Biochemist: The target is a DUF5348 domain-containing protein from Bacillota, with this sequence: MYEGNPADLRMVKLISADAVLDEAIHKCQVFKYDMEEDFIYLELKENDLTTISLDAKYRCYIATRNELLCCTGVVKERFHSEDGNMLVFRIENGFYTISDGDGIEKNM

The starting antibody Fv is: VH: QVQLQESGPGLVKPSQTLSLTCSFSGFSTDNDGYAIGWIRQPSGKGLEWLAHIYFIGDTSYNPSLKSRLTISKDTSKNQVSLKITSVTAADTAVYFCAHAWDPALGFGYWGQGTLVTVSS VL: DIQMTQSTSSLSASVGDRVTITCRASQSIGSNLNWYQQKPGKAVKLLIYYARYLKSGVPSRFSGSGSGTDYTLTISSLQQEDFATYFCQQSLSYPFTFGQGTKLEIK

Predicted complex (target, then binder):
């Protein structure tokens, strides 16, 4: 549904207890959204896939015409393909927007 | 509704340690990704980001000041503290604390600020 | 560090005018730009985040635009309460940095 949209990926915590939080914002583009499985295929706009951890939670920001959509999830796979440097991102709790006071607006 | 209040010493002598406290309330704890940050403004000048600390404890510091800054939180009191060591006149400023659900998307709620003057 | 430049330090305008405040980054920041309003004696307010999205509760006369290195804040019809200093701030990388501010004076 959001195919072709710019997306930013930011680590919000490590699932394992032992590493330094990556504070970089990783530029991506939405390649494909699988609504049935709640996966987003993201093309990473960086050359080094190893900067993306499989053991972390990320916040994904998808730029749309009218609003910035946010979701939290994990990167399940990262791989090189003919379509670019790909990430398979599993969404945990659907999309939300940053709202005044509460910070979450469910079921957007 | 989100509220923040800074508290600080008002006057500090050069070479001492400046300690600031931010007391905050009025937001849900369901989202643990939020941060409390410190921004300062010297008189008649622009804003300078100093540090922020996430609810989960992770910190980010302005690299130019990192050796003098310590940000910490006291979850039981809903407080965040900032210490600045070895202060000089250049540290004279209004100090603001601010809340961000996501610091990358800006600090959405700010305190009124507290003036700190470093003077001999 | 990414430097943010607001080339106009002070701007005068009349109620009802369309006002544009500009901000330039020293490198591309990919829409990672926020706008703030500051009035004397008042808490700073976030107006715009991610270059163009309006913070909840901010009047619709405010809008943001731009990409890459060049960004603008526009007030479509200036009101008396818009007298303030406006700051841009980049959030692409640490340290987060602010422009020097543009003071909007109503005359």
């Amino acid at each position: 549904m959001y195919e072709g949209n710019p997306a930013d990926l930011r680590m919000v915590k490590l699932i394992s207890a032992d590493a330094v939080l990556d504070e970089a914002i990783h530029k991506c583009q939405v390649f494909k959204y699988d609504m049935e499985e709640d996966f987003i295929y993201l093309e990473l706009k960086e050359n080094d896939l190893t900067t993306i951890s499989l053991d972390a939670k990320y916040r994904c920001y998808i730029a749309t015409r009218n609003e910035l959509l946010c979701c939290t999830g994990v990167v399940k796979e990262r791989f090189h393909s003919e379509d670019g440097n790909m990430l398979v991102f599993r969404i945990e709790n659907g999309f939300y927007t940053i709202s005044d006071g509460d910070g979450i607006e469910k079921n957007m | 509704q989100v509220q923040l209040q800074e508290s600080g010493p008002g006057l500090v002598k050069p070479s001492q340690t400046l300690s600031l406290t931010c007391s905050f309330s009025g937001f849900s704890t369901d989202n643990d990704g939020y941060a409390i940050g410190w921004i300062r403004q010297p008189s008649g000048k622009g804003l300078e980001w100093l540090a922020h600390i996430y609810f989960i404890g992770d910190t980010s510091y302005n690299p130019s000041l990192k050796s003098r800054l310590t940000i910490s939180k006291d979850t039981s009191k809903n407080q965040v503290s900032l210490k600045i060591t070895s202060v000089t006149a250049a540290d004279t400023a209004v100090y603001f604390c601010a809340h961000a659900w996501d610091p990358a998307l800006g600090f959405g709620y700010w305190g009124q600020g507290t003036l700190v003057t470093v003077s001999s | 560090d990414i430097q943010m430049t607001q080339s106009t330090s002070s701007l005068s305008a009349s109620v009802g005018d369309r006002v544009t405040i500009t901000c330039r980054a020293s490198q591309s920041i990919g829409s990672n730009l926020n706008w703030y309003q500051q009035k004397p004696g008042k808490a700073v307010k976030l107006l715009i985040y991610y270059a163009r999205y309006l913070k909840s509760g901010v009047p619709s006369r405010f809008s943001g635009s731009g990409s890459g290195t060049d960004y603008t804040l526009t007030i479509s019809s200036l009101q008396q309460e818009d007298f303030a200093t406006y700051f841009c701030q980049q959030s692409l990388s640490y340290p987060f940095t602010f422009g020097q501010g543009t003071k909007l004076e109503i005359k």

Structural biologist: The structures and binding effects are all computed rather than measured, so treat them as plausible estimates.

Biochemist: Numbering sequentially along each chain, what does VL K55R do?

Structural biologist: It is predicted to bind better and becomes the baseline. In CDR-L2, Lys55 forms a salt bridge with target Asp100, whereas arginine has no stable partner. VH Asp102 gains packing against target Arg59 and VL Tyr53 loses a hydrogen bond, but the contacts don't clearly explain the gain.

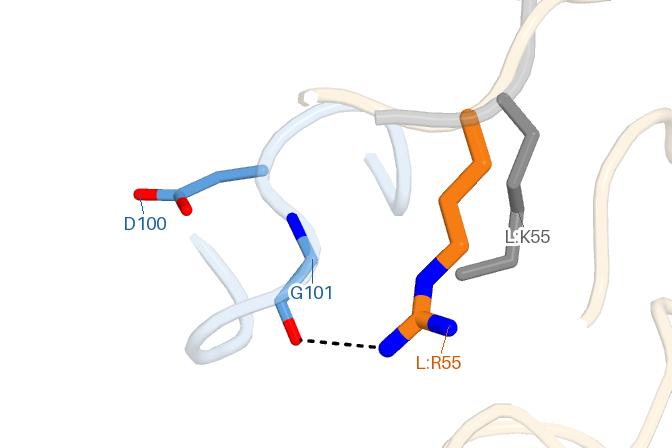
VL K55R beside target Asp100 and Gly101, with the old side chain gray, the new one orange and target residues blue. Here and below, any dashes link polar atoms that lie close in one sampled model; some don't hold up in repeat predictions, and the text doesn't count them.

Biochemist: And VH W101E, in CDR-H3?

Structural biologist: Computed binding is about the same, so tryptophan stays. Its ring lies against target Ile98, Gly103 and Ile104. Glutamate keeps the Ile98 contact and reaches target Gly101, which may compensate.

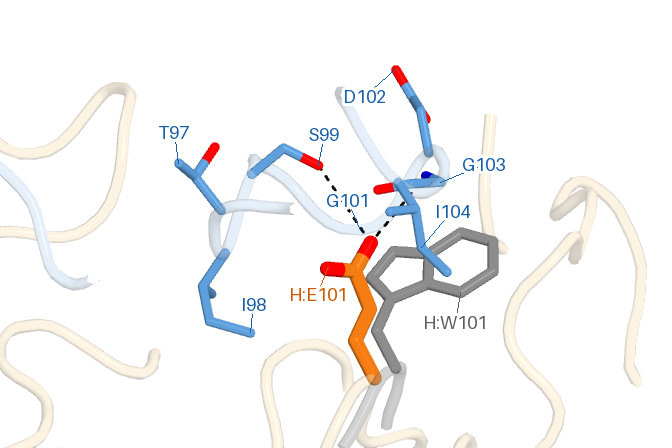
VH W101E with target Ile98, Gly101, Gly103 and Ile104.

Biochemist: What about its neighbor, VH D102L?

Structural biologist: Predicted affinity falls sharply. Aspartate forms a salt bridge with target Arg59 and a hydrogen bond with target Tyr61. Leucine can make neither, which probably explains why this variant cannot be placed reliably on the target.

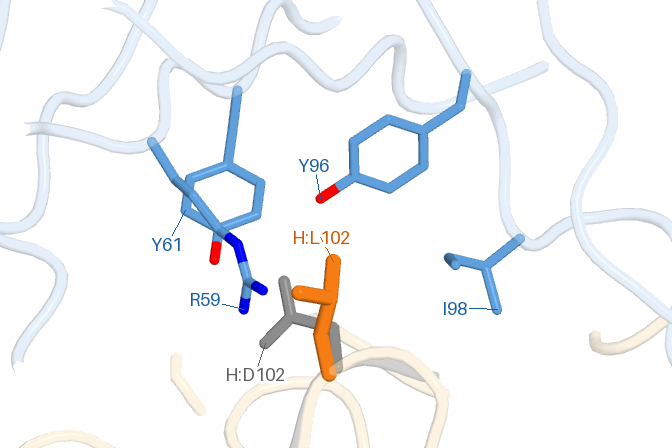
VH D102L overlaid on the baseline pose, with target Arg59 and Tyr61.

Biochemist: How does VH D58Y fare?

Structural biologist: It is a far poorer predicted binder, with an uncertain binding mode. This CDR-H2 aspartate has no persistent target contact in the baseline, so no lost bond accounts for that. The bulky ring may be hard to accommodate.

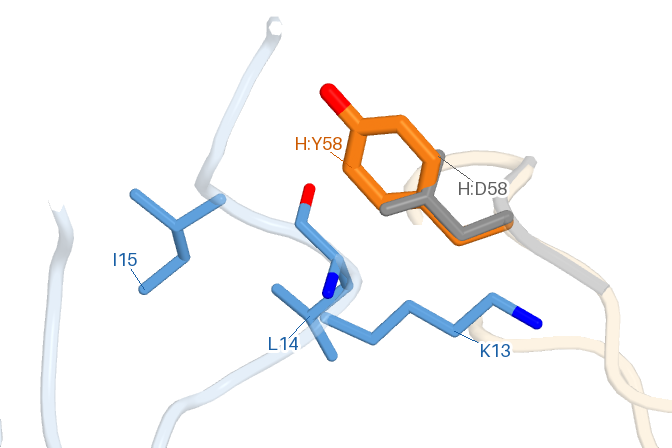
VH D58Y overlaid on the baseline pose, near target Lys13, Leu14 and Ile15.

Biochemist: And VH D58S?

Structural biologist: Computed binding goes down, so aspartate stays. Serine also lacks a steady partner, although VH Ile56 and Trp101 gain contacts. With small and large neutral replacements both losing ground, the negative charge may matter, perhaps because target Lys13 is nearby.

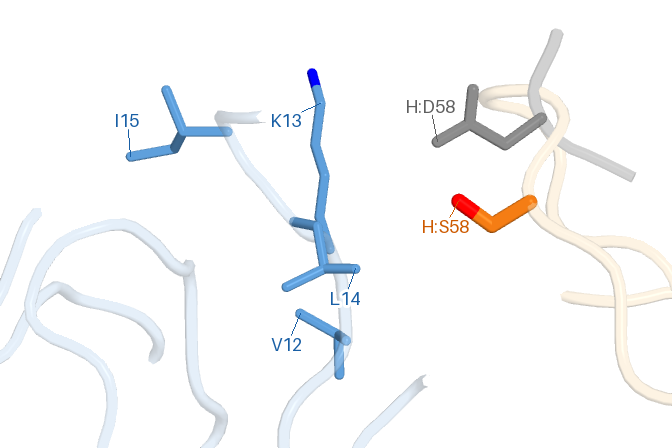
VH D58S near target Val12, Lys13, Leu14 and Ile15.

Biochemist: What happens with VH S60G, in the same loop?

Structural biologist: It gives a predicted loss. Neither residue consistently touches the target, and a new hydrogen bond from VL Tyr49 to the backbone of target Ile98 doesn't explain the decline. Glycine might make the loop too flexible.

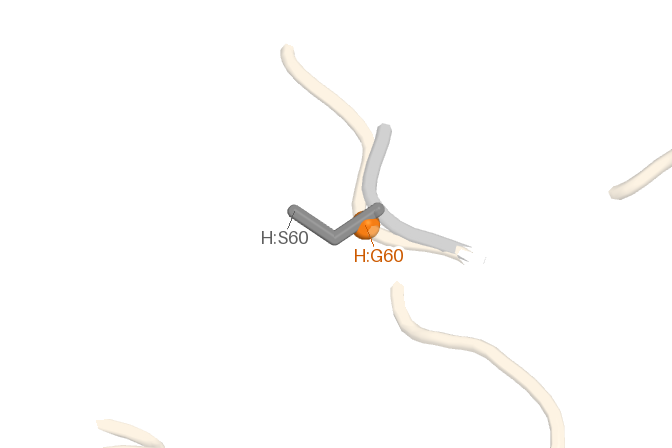
VH S60G with the old binder overlaid on the new pose and no target residue close enough to draw.

Biochemist: What does VL Y53H/S91E do?

Structural biologist: The pair is predicted to bind much worse. VL Tyr53 hydrogen-bonds to the backbone of target Thr64 and rests against Asn66, Glu67 and Leu68, while the backbone of VL Ser91 bonds to target Arg10. The variant has no dependable placement, and neither substitution can be blamed alone.

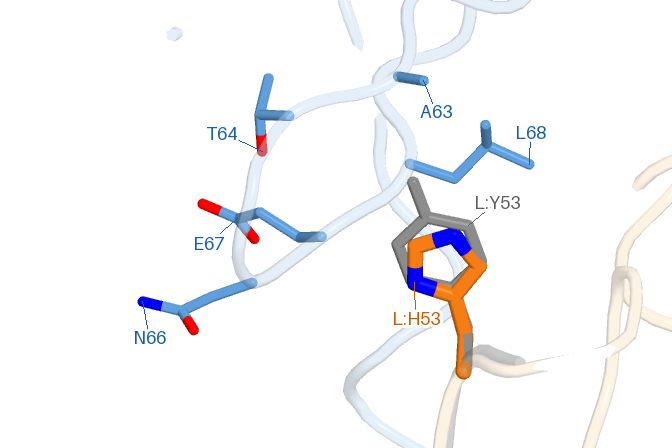
VL Y53H overlaid on the baseline pose, with target Thr64, Asn66, Glu67 and Leu68.

Biochemist: And VL R55D?

Structural biologist: That brings a large predicted loss, and the binding geometry becomes uncertain. Arginine has no stable contact to lose, but lysine here reaches target Asp100. An aspartate could therefore be repelled by that acidic residue.

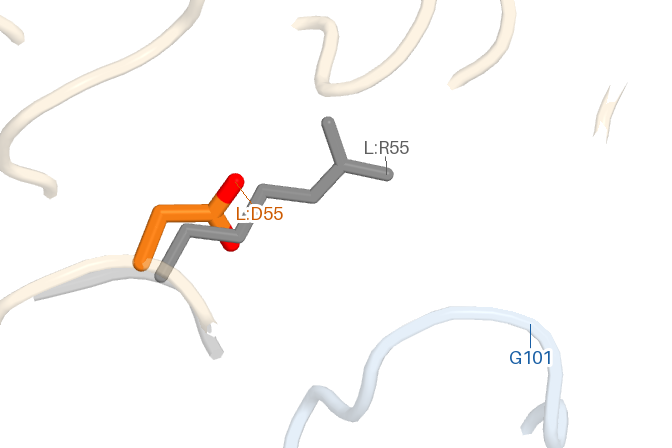
VL R55D near target Gly101.

Biochemist: How about VH A104I/VL Y53F?

Structural biologist: Predicted affinity rises greatly, and this pair becomes the baseline. In CDR-H3, alanine touches only target Arg10, while isoleucine also reaches Ile25 and Tyr61, plausibly filling spare space. VL Phe53 gives up the hydrogen bond to target Thr64 but keeps the ring's packing and adds target Ala63. The pose also shifts, bringing VH Asn31 and Trp101 onto target Arg59. This variant doesn't separate the two contributions.

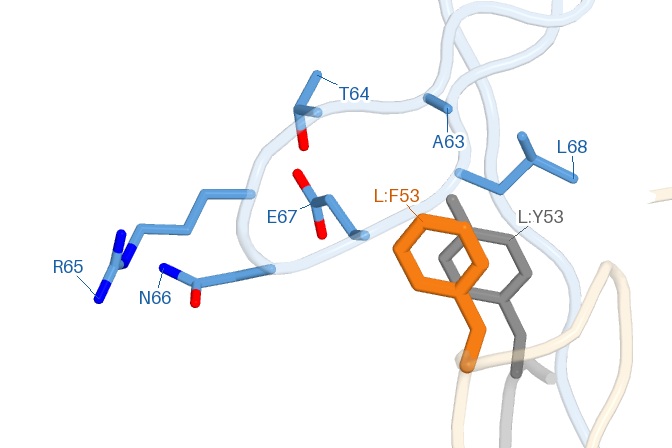
VL Y53F with the target stretch from Ala63 to Leu68.

Biochemist: What comes of VL G30R/S56P?

Structural biologist: Computed binding drops steeply. VL Arg30 gains a salt bridge to target Asp8, but glycine's backbone hydrogen bond to target Lys27 gives way to packing. VL Pro56 presses on target Ser99 and Asp100, where serine only grazes Asp100. Meanwhile VH Asp102 loses its salt bridge to target Arg10, and VH Tyr109 lets go of target Asp100. These losses may outweigh the new contacts.

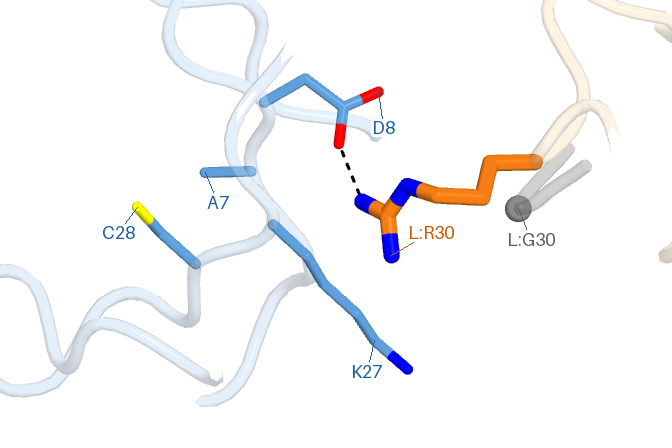
VL G30R with target Asp8 and Lys27.

Biochemist: And VH N31S/VL F53Y?

Structural biologist: It is a poorer predicted binder. Serine loses the hydrogen bond that VH Asn31 makes to target Arg59. Tyrosine regains its bond to the backbone of target Thr64, but both it and VL Tyr50 come away from target Ala63. Either substitution could be responsible.

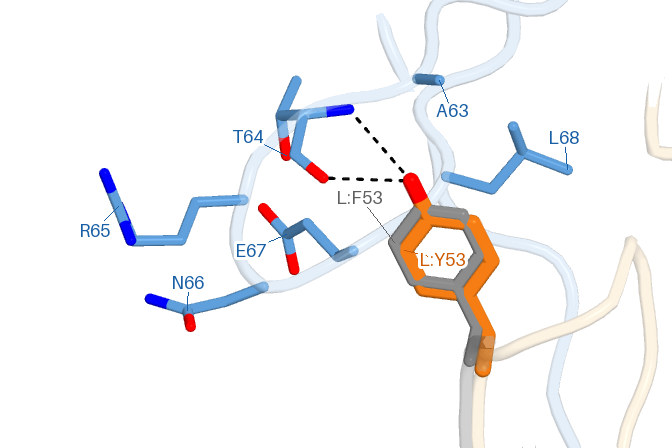
VL F53Y with target Ala63, Thr64 and Asn66 to Leu68.

Biochemist: What about VH W101Y/I104A?

Structural biologist: It is predicted to bind far worse. Tryptophan now spans target Arg59, Cys70, Tyr96, Ile98 and Asp102, whereas tyrosine meets only the target's Ile104. Alanine merely brushes target Arg10 and Tyr61 and misses Ile25. Reduced CDR-H3 packing is the likely cause, though each substitution's share is unknown.

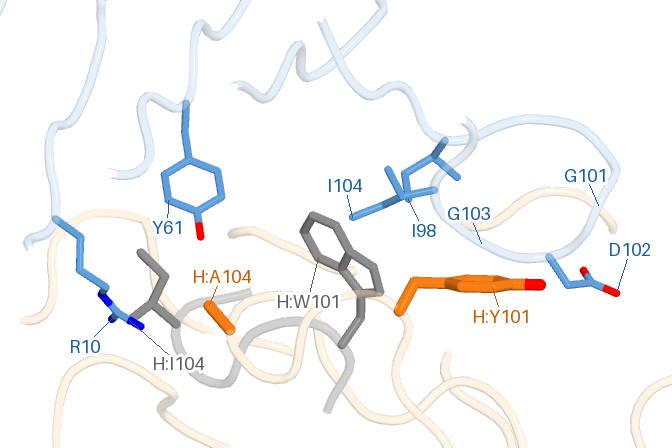
VH W101Y/I104A with target Arg10, Tyr61, Ile98 and Ile104.

Biochemist: How does VH S28G compare?

Structural biologist: Predicted affinity holds roughly level, and the baseline stays. The backbone hydrogen bond from this CDR-H1 position to target Asp102 disappears, suggesting that it contributes little.

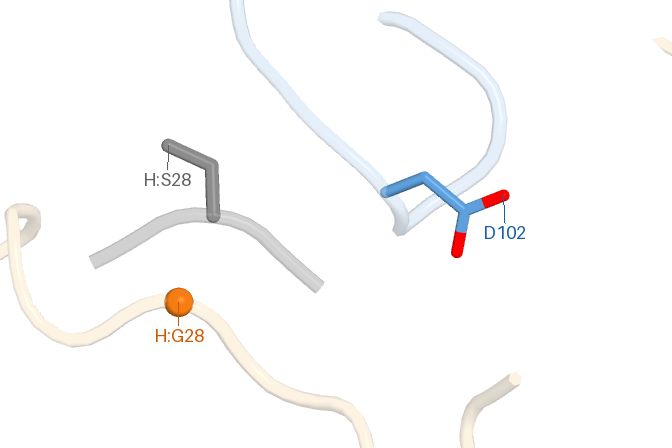
VH S28G beside target Asp102.

Biochemist: And VL Y94T, in CDR-L3?

Structural biologist: Computed binding goes up, making this the baseline. Both residues only skim target Glu23, but VH His52 and Tyr54 now hydrogen-bond to that glutamate, and Tyr54 also settles against target Leu21. The smaller threonine may leave room for those contacts.

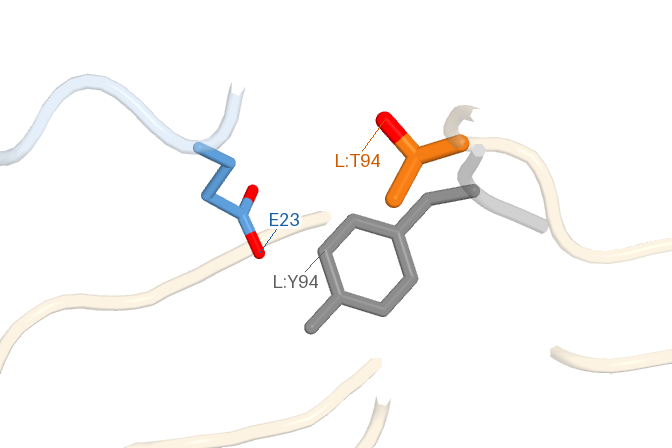
VL Y94T beside target Glu23.

Biochemist: What does VL R52N do?

Structural biologist: Predicted affinity falls, so arginine stays. From CDR-L2 it hydrogen-bonds to the backbone of target Thr64 and Arg65. Asparagine, probably too short to reach, makes no lasting contact, and VL Phe53 also loses touch with target Ala63.

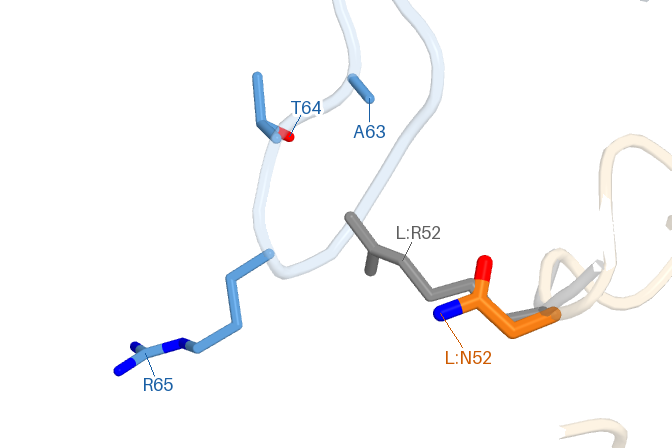
VL R52N with target Ala63, Thr64 and Arg65.

Biochemist: Which variant is best overall?

Structural biologist: The one carrying VH A104I and VL Y53F/K55R/Y94T, which is predicted to bind far better than the start. Its sequence is: VH: QVQLQESGPGLVKPSQTLSLTCSFSGFSTDNDGYAIGWIRQPSGKGLEWLAHIYFIGDTSYNPSLKSRLTISKDTSKNQVSLKITSVTAADTAVYFCAHAWDPILGFGYWGQGTLVTVSS VL: DIQMTQSTSSLSASVGDRVTITCRASQSIGSNLNWYQQKPGKAVKLLIYYARFLRSGVPSRFSGSGSGTDYTLTISSLQQEDFATYFCQQSLSTPFTFGQGTKLEIK

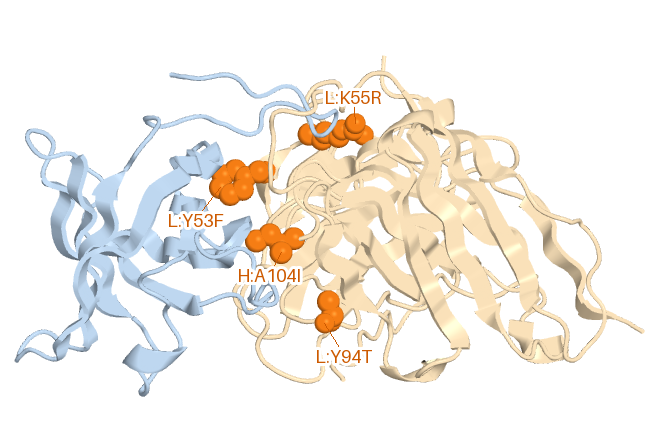
The whole final complex, with the target pale blue, the binder pale orange and side chains that differ from the start as orange spheres.

Biochemist: So what does this target want from a binder?

Structural biologist: The predictions favor a CDR-H3 that combines an acid with hydrophobic bulk. VH Asp102 pairs with target Arg10 and Arg59 and bonds to Tyr61, while VH Ile104 and Leu105 cover target Ile25, Tyr61, Leu68 and Ile98. Tryptophan at VH 101 packs broadly, although glutamate does about as well before the pose shifts.

In CDR-L2, they favor aromatic rings at VL 50 and 53 against target Ala63 and Leu68, a long hydrogen-bond donor at VL 52, and arginine at VL 55. Around target Glu23, they prefer a small residue at VL 94, with VH His52 and Tyr54 supplying hydrogen bonds.

They argue against leucine at VH 102, an acid at VL 55, shrinking VH 101 and 104 together, and the VL pairs G30R/S56P and Y53H/S91E. They also favor keeping VH Asp58 and Ser60, which look idle early on but hydrogen-bond to target Leu21 and Glu23, respectively, in the final model.